# Minibinder variants against a TIGR04255 family protein

The target is a TIGR04255 family protein from Cyanophyceae.

Target sequence: MAKAVFEKAPLTEVVCGVEFNAPNFSSVHFGMYWQKVLERFPMPPLDRSPIGEMPILSLMPQLRRVWFQSQDQKKLVQLQADRFLYNWRKLAENDRYPHFQEVYQEFEREWAVFQEWWDEIGKVQQIPLNVPGVEFSFRALQPLRYELTYINQIDASFGWTNSSDHRKIFNFLGRDWEGCRVGKPGLHNTNLEFVLPDGLGTLGVAISQAMKLEDETALLFCELTARSPDARVNLQEWFKAANKNIVQTFIDLLQEDIKREWDLKWLEP

Starting binder: SRKDRLGKIARLQPKYAKDGVVVVEATILDPSGEPLRRYEVRVQPDPSSPDPNDLVIDVTGDETDEEDVEDIKAAIRLLMTNN

Backbone model:
Amino acid sequence: MAKAVFEKAPLTEVVCGVEFNAPNFSSVHFGMYWQKVLERFPMPPLDRSPIGEMPILSLMPQLRRVWFQSQDQKKLVQLQADRFLYNWRKLAENDRYPHFQEVYQEFEREWAVFQEWWDEIGKVQQIPLNVPGVEFSFRALQPLRYELTYINQIDASFGWTNSSDHRKIFNFLGRDWEGCRVGKPGLHNTNLEFVLPDGLGTLGVAISQAMKLEDETALLFCELTARSPDARVNLQEWFKAANKNIVQTFIDLLQEDIKREWDLKWLEP
Amino acid sequence: SRKDRLGKIARLQPKYAKDGVVVVEATILDPSGEPLRRYEVRVQPDPSSPDPNDLVIDVTGDETDEEDVEDIKAAIRLLMTNN
């Protein structure tokens, strides 16, 4: 299978994720998990707002999303009561993307570690529920859905400065605003939603304007997210297919001369 | 002031406008684009000012960071005014 690589790539993040059900997940599990993975993720954990809709047990506070970071912070496990995420992140200009196969293999390993750890504590401990009407149930993790996200940041070094440049990057977006009475838009964002072939789920593309706060420089985000409808497809098979669809769709949306300017290469697997 | 502000990004998504108020979703991201916090922003011209570029900006969220609020207000003023 052929792969595509941009030698000058705007890619800054890849996120592999699993949505799961773990009915007895509680705040103490974050610290216990961290001790299991401390050698690979030694940075002090950080709290973040949870993402997505979480199952509601109206009698309990909503749990946070916790970041567990590698020493160099380029690799990240994110854990919340119903989601496990693994990220590669570009933090410095000279950081190189290790490519999907490496990111996925590391994600698969860390996901297996999390599942094995959860199974181990389930066999050793029982956590009683004192809430009336709640049935004591099997504590096994149940994967529900997969998610793969690519985040691209397109700035002046990639040929984009403002909304007049949308059409220089993407073959479907923007126009020449010179004759427009009120000028070019200050913000021009768009969202696309595709149904993936073969029952793989959906692919969302979000193109939005942003600003680096440190120096007030403009950015154009292009975020591509594949989501499975369920977890019936094998984990590895789904992520391979999702990656192929994300990469090909991103390339398909680009102007031809941008592919040359970003030095697109087609590689054998 | 804080280490986590270094390299932060504000992403702005207009949602709708009604009765002179523009509602914008603001997302604070780390340098790689990972969401840190989300806010709803209500933007309107200051009714007590003759200058339409004088804005009243109201930032709300499930959790608020005072530095984020000021950063979001600055980004709104820079991006959404014609000066």

All structures and outcomes here are computed rather than measured, so real binding may differ.

## Q13N

Binder Gln13, in the first strand, hydrogen-bonds to target Asn189. What happens when its side chain is one carbon shorter?

Prediction: The variant ranks about level with the starting design, which remains the template, the best design so far. Asn13 makes the same hydrogen bond, so either amide seems able to reach.

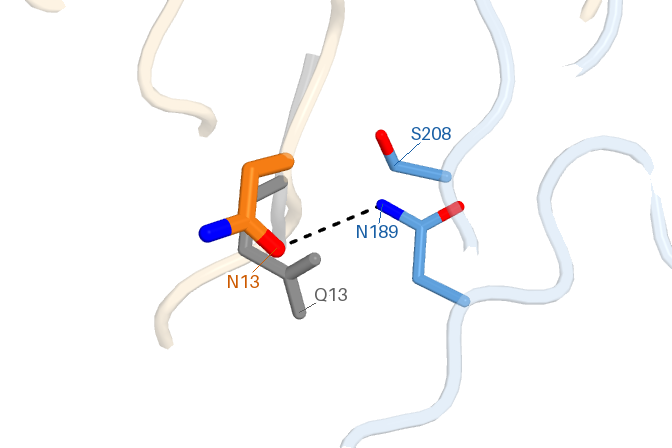
Q13N beside target Asn189 and Ser208, with the old side chain gray, the new one orange and target residues blue. These views use one predicted model apiece and draw its polar contacts as dashes; some don't hold up in repeat predictions, and the text doesn't count them.

## R5Y

Arg5, in a binder loop, only grazes target Leu213 and Glu214. How does an aromatic ring fare here?

Prediction: Predicted affinity is essentially unchanged. Tyr5 lies near target Leu91, Ala92 and Glu93 instead, but its contact is just as faint, which may explain the tie.

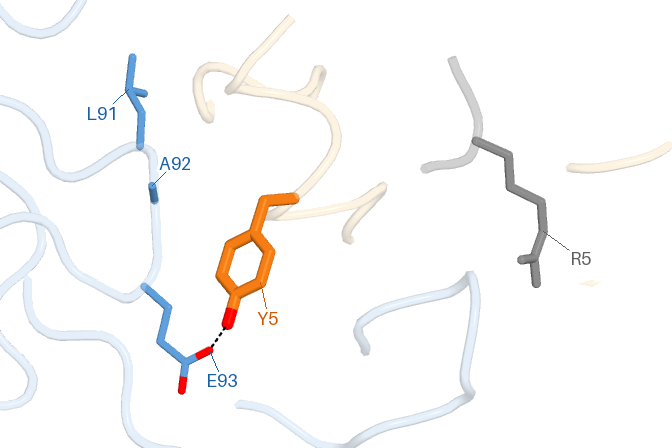
R5Y with target Leu91, Ala92 and Glu93, the old binder overlaid on the new pose.

## Y16V

Binder Tyr16, in the first strand, has no lasting contact with the target. Does a smaller, branched residue matter?

Prediction: The predicted effect is neutral. Val16 makes no steady contact either, and although the pose shifts, the contacts gained and lost elsewhere appear to balance.

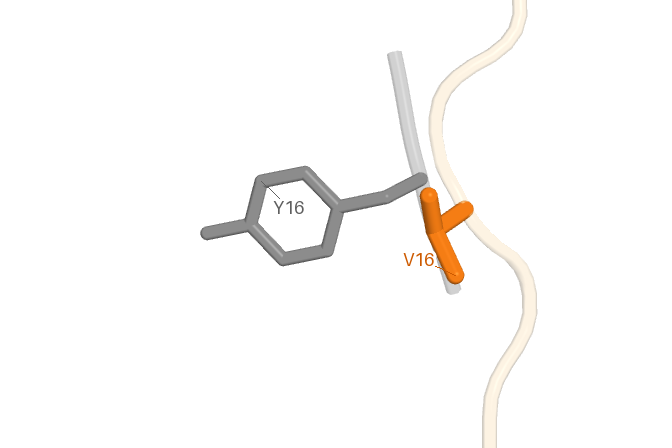
Y16V, with no target residue close enough to draw.

## G7A

Binder Gly7 sits in a loop and brushes target Glu214. What does adding a methyl group do?

Prediction: There is no clear predicted gain or loss. Ala7 touches Glu214 just as lightly, suggesting that the loop can do without glycine's flexibility.

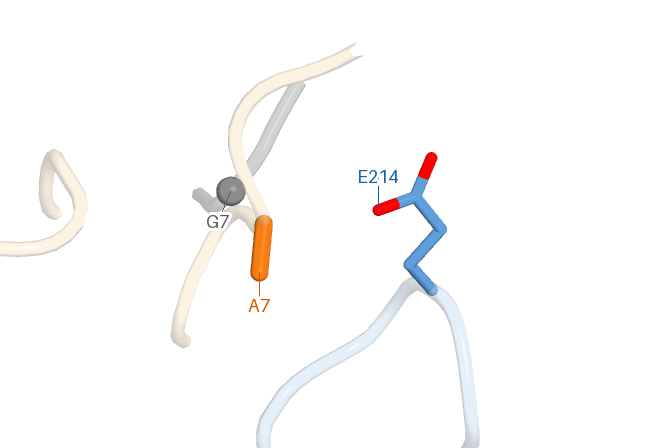
G7A beside target Glu214.

## I28V

Ile28, in the binder's second strand, makes marginal contact with target Leu213. What follows from trimming it by one carbon?

Prediction: The ranking hardly moves. Val28 has no steady target contact and the pose shifts, but the original contact was probably too slight to be missed.

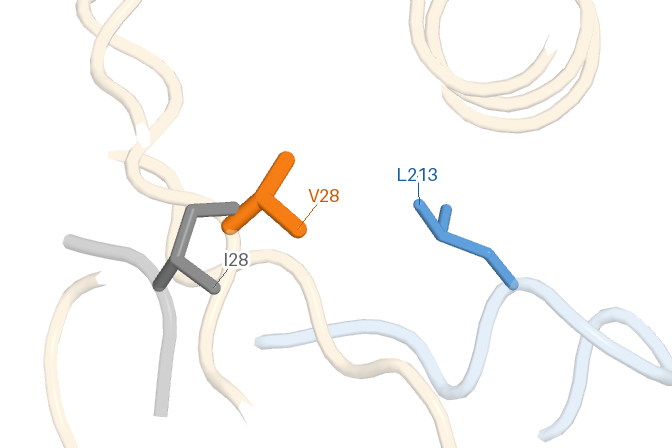
I28V near target Leu213.

## L12S

Binder Leu12, in the first strand, hydrogen-bonds through its backbone to target Asn189. How does a small polar side chain compare?

Prediction: This variant is a poorer predicted binder and is set aside. It cannot be placed reliably on the target, so contacts offer no explanation. The strand may need a sizeable hydrophobic residue here to stay in position.

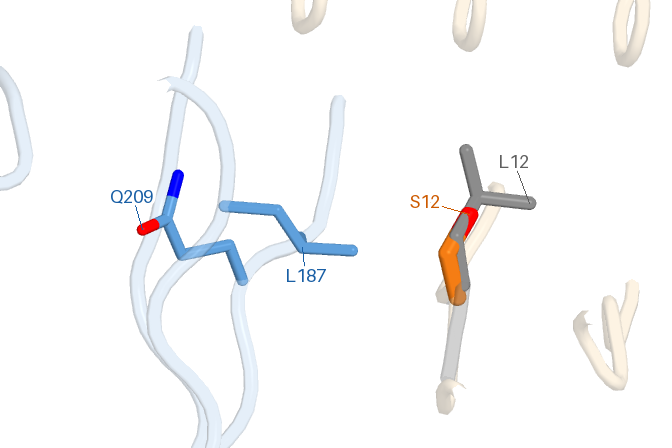
L12S with target Leu187 and Gln209.

## L12M

What if the same binder leucine, with its backbone bond to target Asn189, becomes a flexible methionine?

Prediction: Predicted affinity holds steady, and the template keeps leucine. Met12 retains the bond, rests against target Leu187 and pairs with the backbone of target Gln209, a pairing also seen in several unrelated variants. Together with the serine result, this suggests that hydrophobic bulk matters more than exact shape.

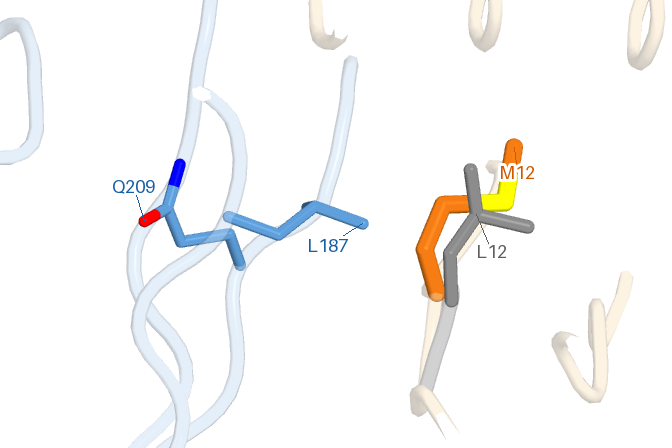
L12M with target Leu187 and Gln209.

## D30N

Asp30, in a binder loop, forms a salt bridge with target Arg89. What is the effect of a neutral amide of similar size?

Prediction: The predicted effect is negative, so aspartate stays. No reliable pose emerges for the variant. Loss of charge is a plausible cause, since this loop faces several target arginines.

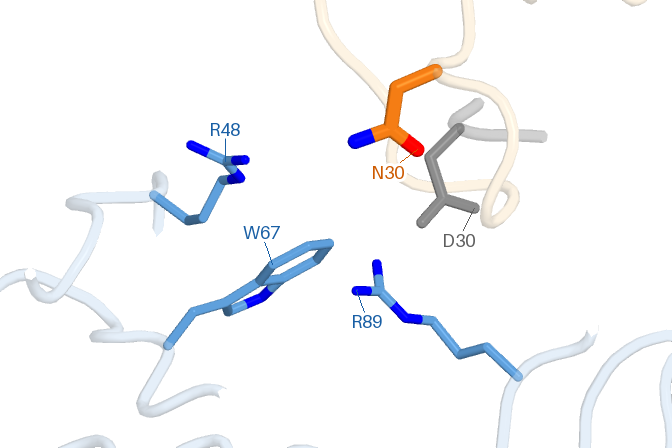
D30N with target Arg48, Trp67 and Arg89.

## E63N

Glu63, in another binder loop, forms a salt bridge with target Arg64. How does a shorter, uncharged residue do?

Prediction: The variant ranks alongside the template. Asn63 has no persistent target contact, so this particular salt bridge seems to contribute little.

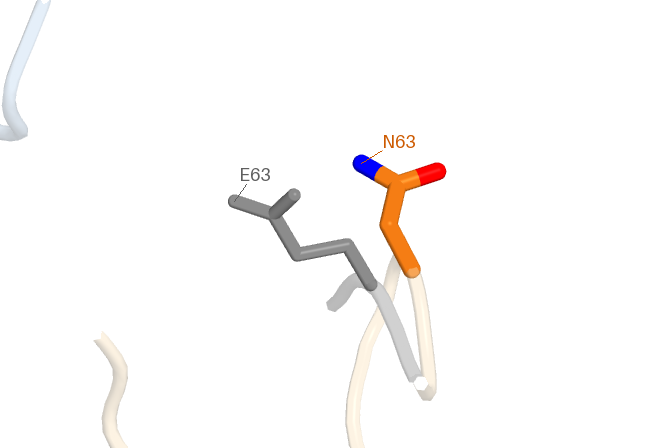
E63N, with the old binder overlaid on the new pose and no target residue near enough to draw.

## L79F

Leu79, in the binder's helix, rests against target Leu187. What happens with a larger, aromatic side chain?

Prediction: The result is a large predicted gain, and L79F becomes the template. Phe79 keeps the Leu187 contact and also reaches target Trp160, Gln209, Ala210 and Ala218. Its broad ring probably fills a mostly hydrophobic pocket that leucine only borders. Nearby, binder Ala74 now meets target Met211.

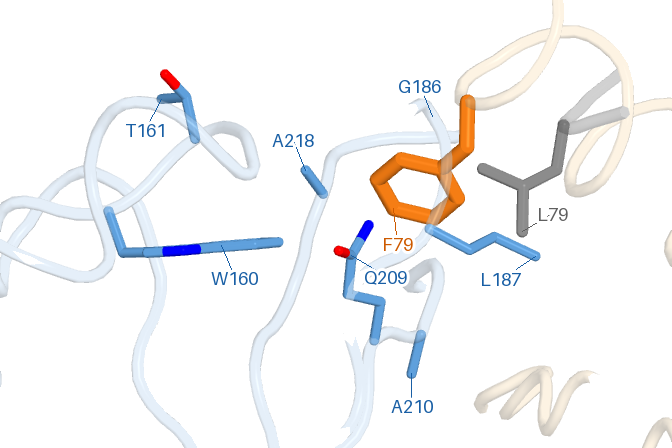
L79F among target Trp160, Thr161, Gly186, Leu187, Gln209, Ala210 and Ala218.

## L78V

In the new template, the neighbouring helix residue Leu78 lies against target Met211 and Ala218. How does the shorter valine compare?

Prediction: Predicted affinity decreases, and Leu78 is retained. Val78 touches Met211 but not Ala218, and binder Phe79 loses its contact with target Trp160. Shorter reach and valine's lower preference for helices may both disturb this patch.

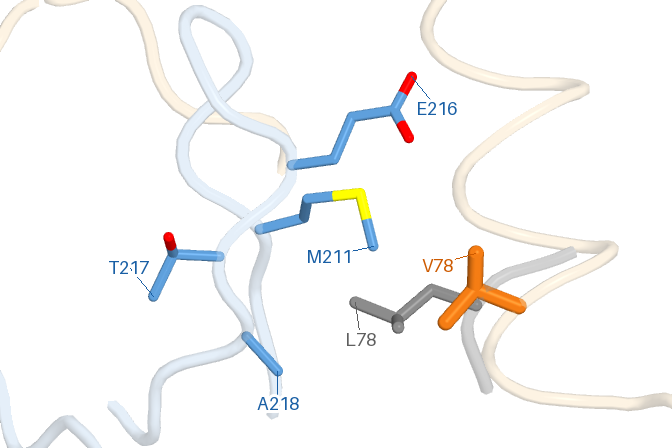
L78V with target Met211, Glu216, Thr217 and Ala218.

## F79I

Binder Phe79 contacts target Trp160, Leu187, Gln209, Ala210 and Ala218. What does a branched aliphatic residue do in its place?

Prediction: The variant ranks far lower, so phenylalanine stays. Ile79 touches only target Leu187 and Met211. Both leucine and isoleucine fall well short here, suggesting that the pocket needs the ring's size and shape as well as hydrophobicity.

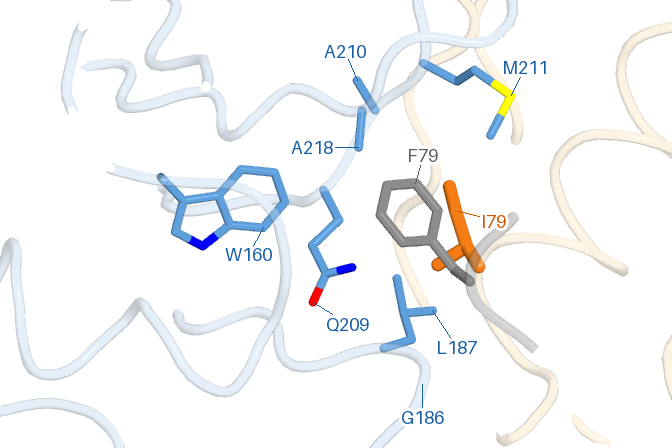
F79I among target Trp160, Gly186, Leu187, Gln209, Ala210, Met211 and Ala218.

## L36R

Leu36, in the binder's third strand, skims target Arg48 and Trp67 in the template. What comes of placing a positive charge here?

Prediction: Predicted affinity is about the same, and the substitution is not kept. Arg36 has no steady target partner. Binder Asp30 loses its salt bridge to target Arg89 without evident cost, so that pairing alone is unlikely to explain the D30N result.

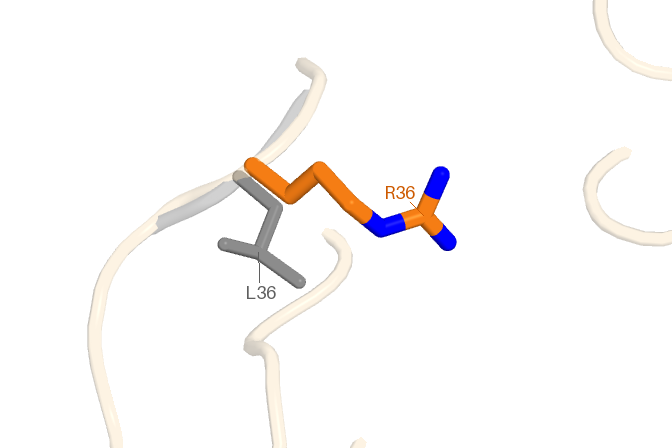
L36R, with the old binder overlaid on the new pose and no target residue near enough to draw.

## K8M

Binder Lys8, in the loop before the first strand, lies against target Leu213 and shares a backbone hydrogen bond with it. How does uncharged methionine fare?

Prediction: This is a far better predicted binder, and the template becomes L79F+K8M. Met8 keeps both interactions, so its own contacts do not readily explain the size of the gain. A nonpolar side chain may suit Leu213 better than a charged one. Elsewhere, binder Ile28 gains contact with Leu213, binder Arg11 meets target Phe221, and binder Asp30 switches its salt bridge from target Arg89 to Arg48.

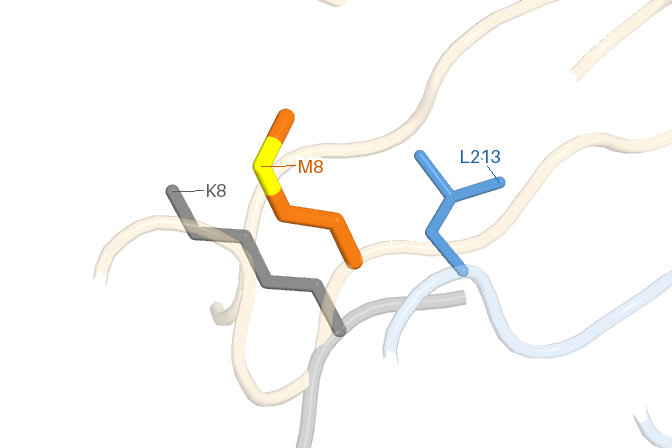
K8M beside target Leu213.

## S32D

Ser32, in the same binder loop as Asp30, touches target Trp67 and hydrogen-bonds to target Arg89. What does another negative charge do?

Prediction: Predicted affinity increases, and S32D joins the template. Asp32 sits against target Trp67 and Arg48 and forms salt bridges with both Arg48 and Arg89. A carboxylate probably complements this positive patch better than a neutral hydroxyl.

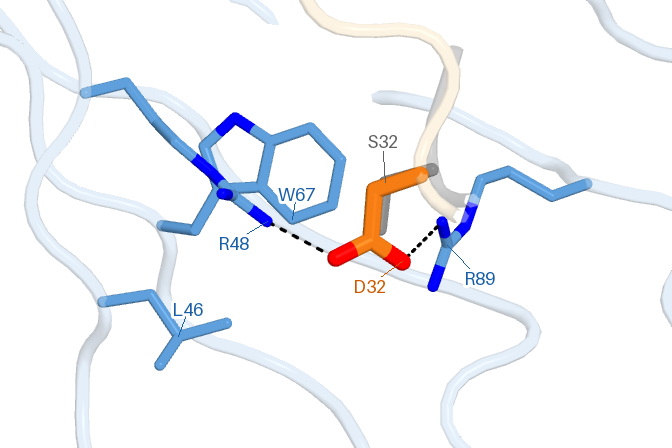
S32D with target Leu46, Arg48, Trp67 and Arg89.

## K8M+S32D+L79F

The best design overall carries these three substitutions and is a far better predicted binder than the starting design.

Final binder: SRKDRLGMIARLQPKYAKDGVVVVEATILDPDGEPLRRYEVRVQPDPSSPDPNDLVIDVTGDETDEEDVEDIKAAIRLFMTNN

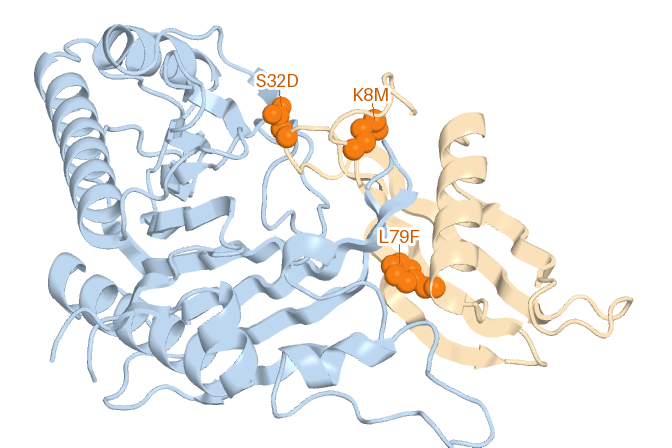
The final complex, with the target pale blue, the binder pale orange and the side chains of K8M+S32D+L79F as orange spheres.

## What this target wants from a binder

The predictions favor an aromatic ring at binder position 79, reaching the pocket around target Trp160, Leu187 and Ala218, with leucine at 78 covering target Met211 and Ala218.

Along the modelled interface, binder residues 8, 10 and 12 pair with the backbone of target Leu213, Met211 and Gln209. Here the predictions prefer methionine to lysine at 8 and accept either leucine or methionine at 12.

They also favor an acidic binder loop, with aspartates at 30 and 32 facing the patch formed by target Arg48, Trp67 and Arg89.

The substitutions tried at binder positions 5, 7, 13, 16, 28, 36 and 63 make little predicted difference. The choices to avoid, by these predictions, are serine at 12, asparagine at 30, valine at 78 and, especially, leucine or isoleucine in place of the ring at 79.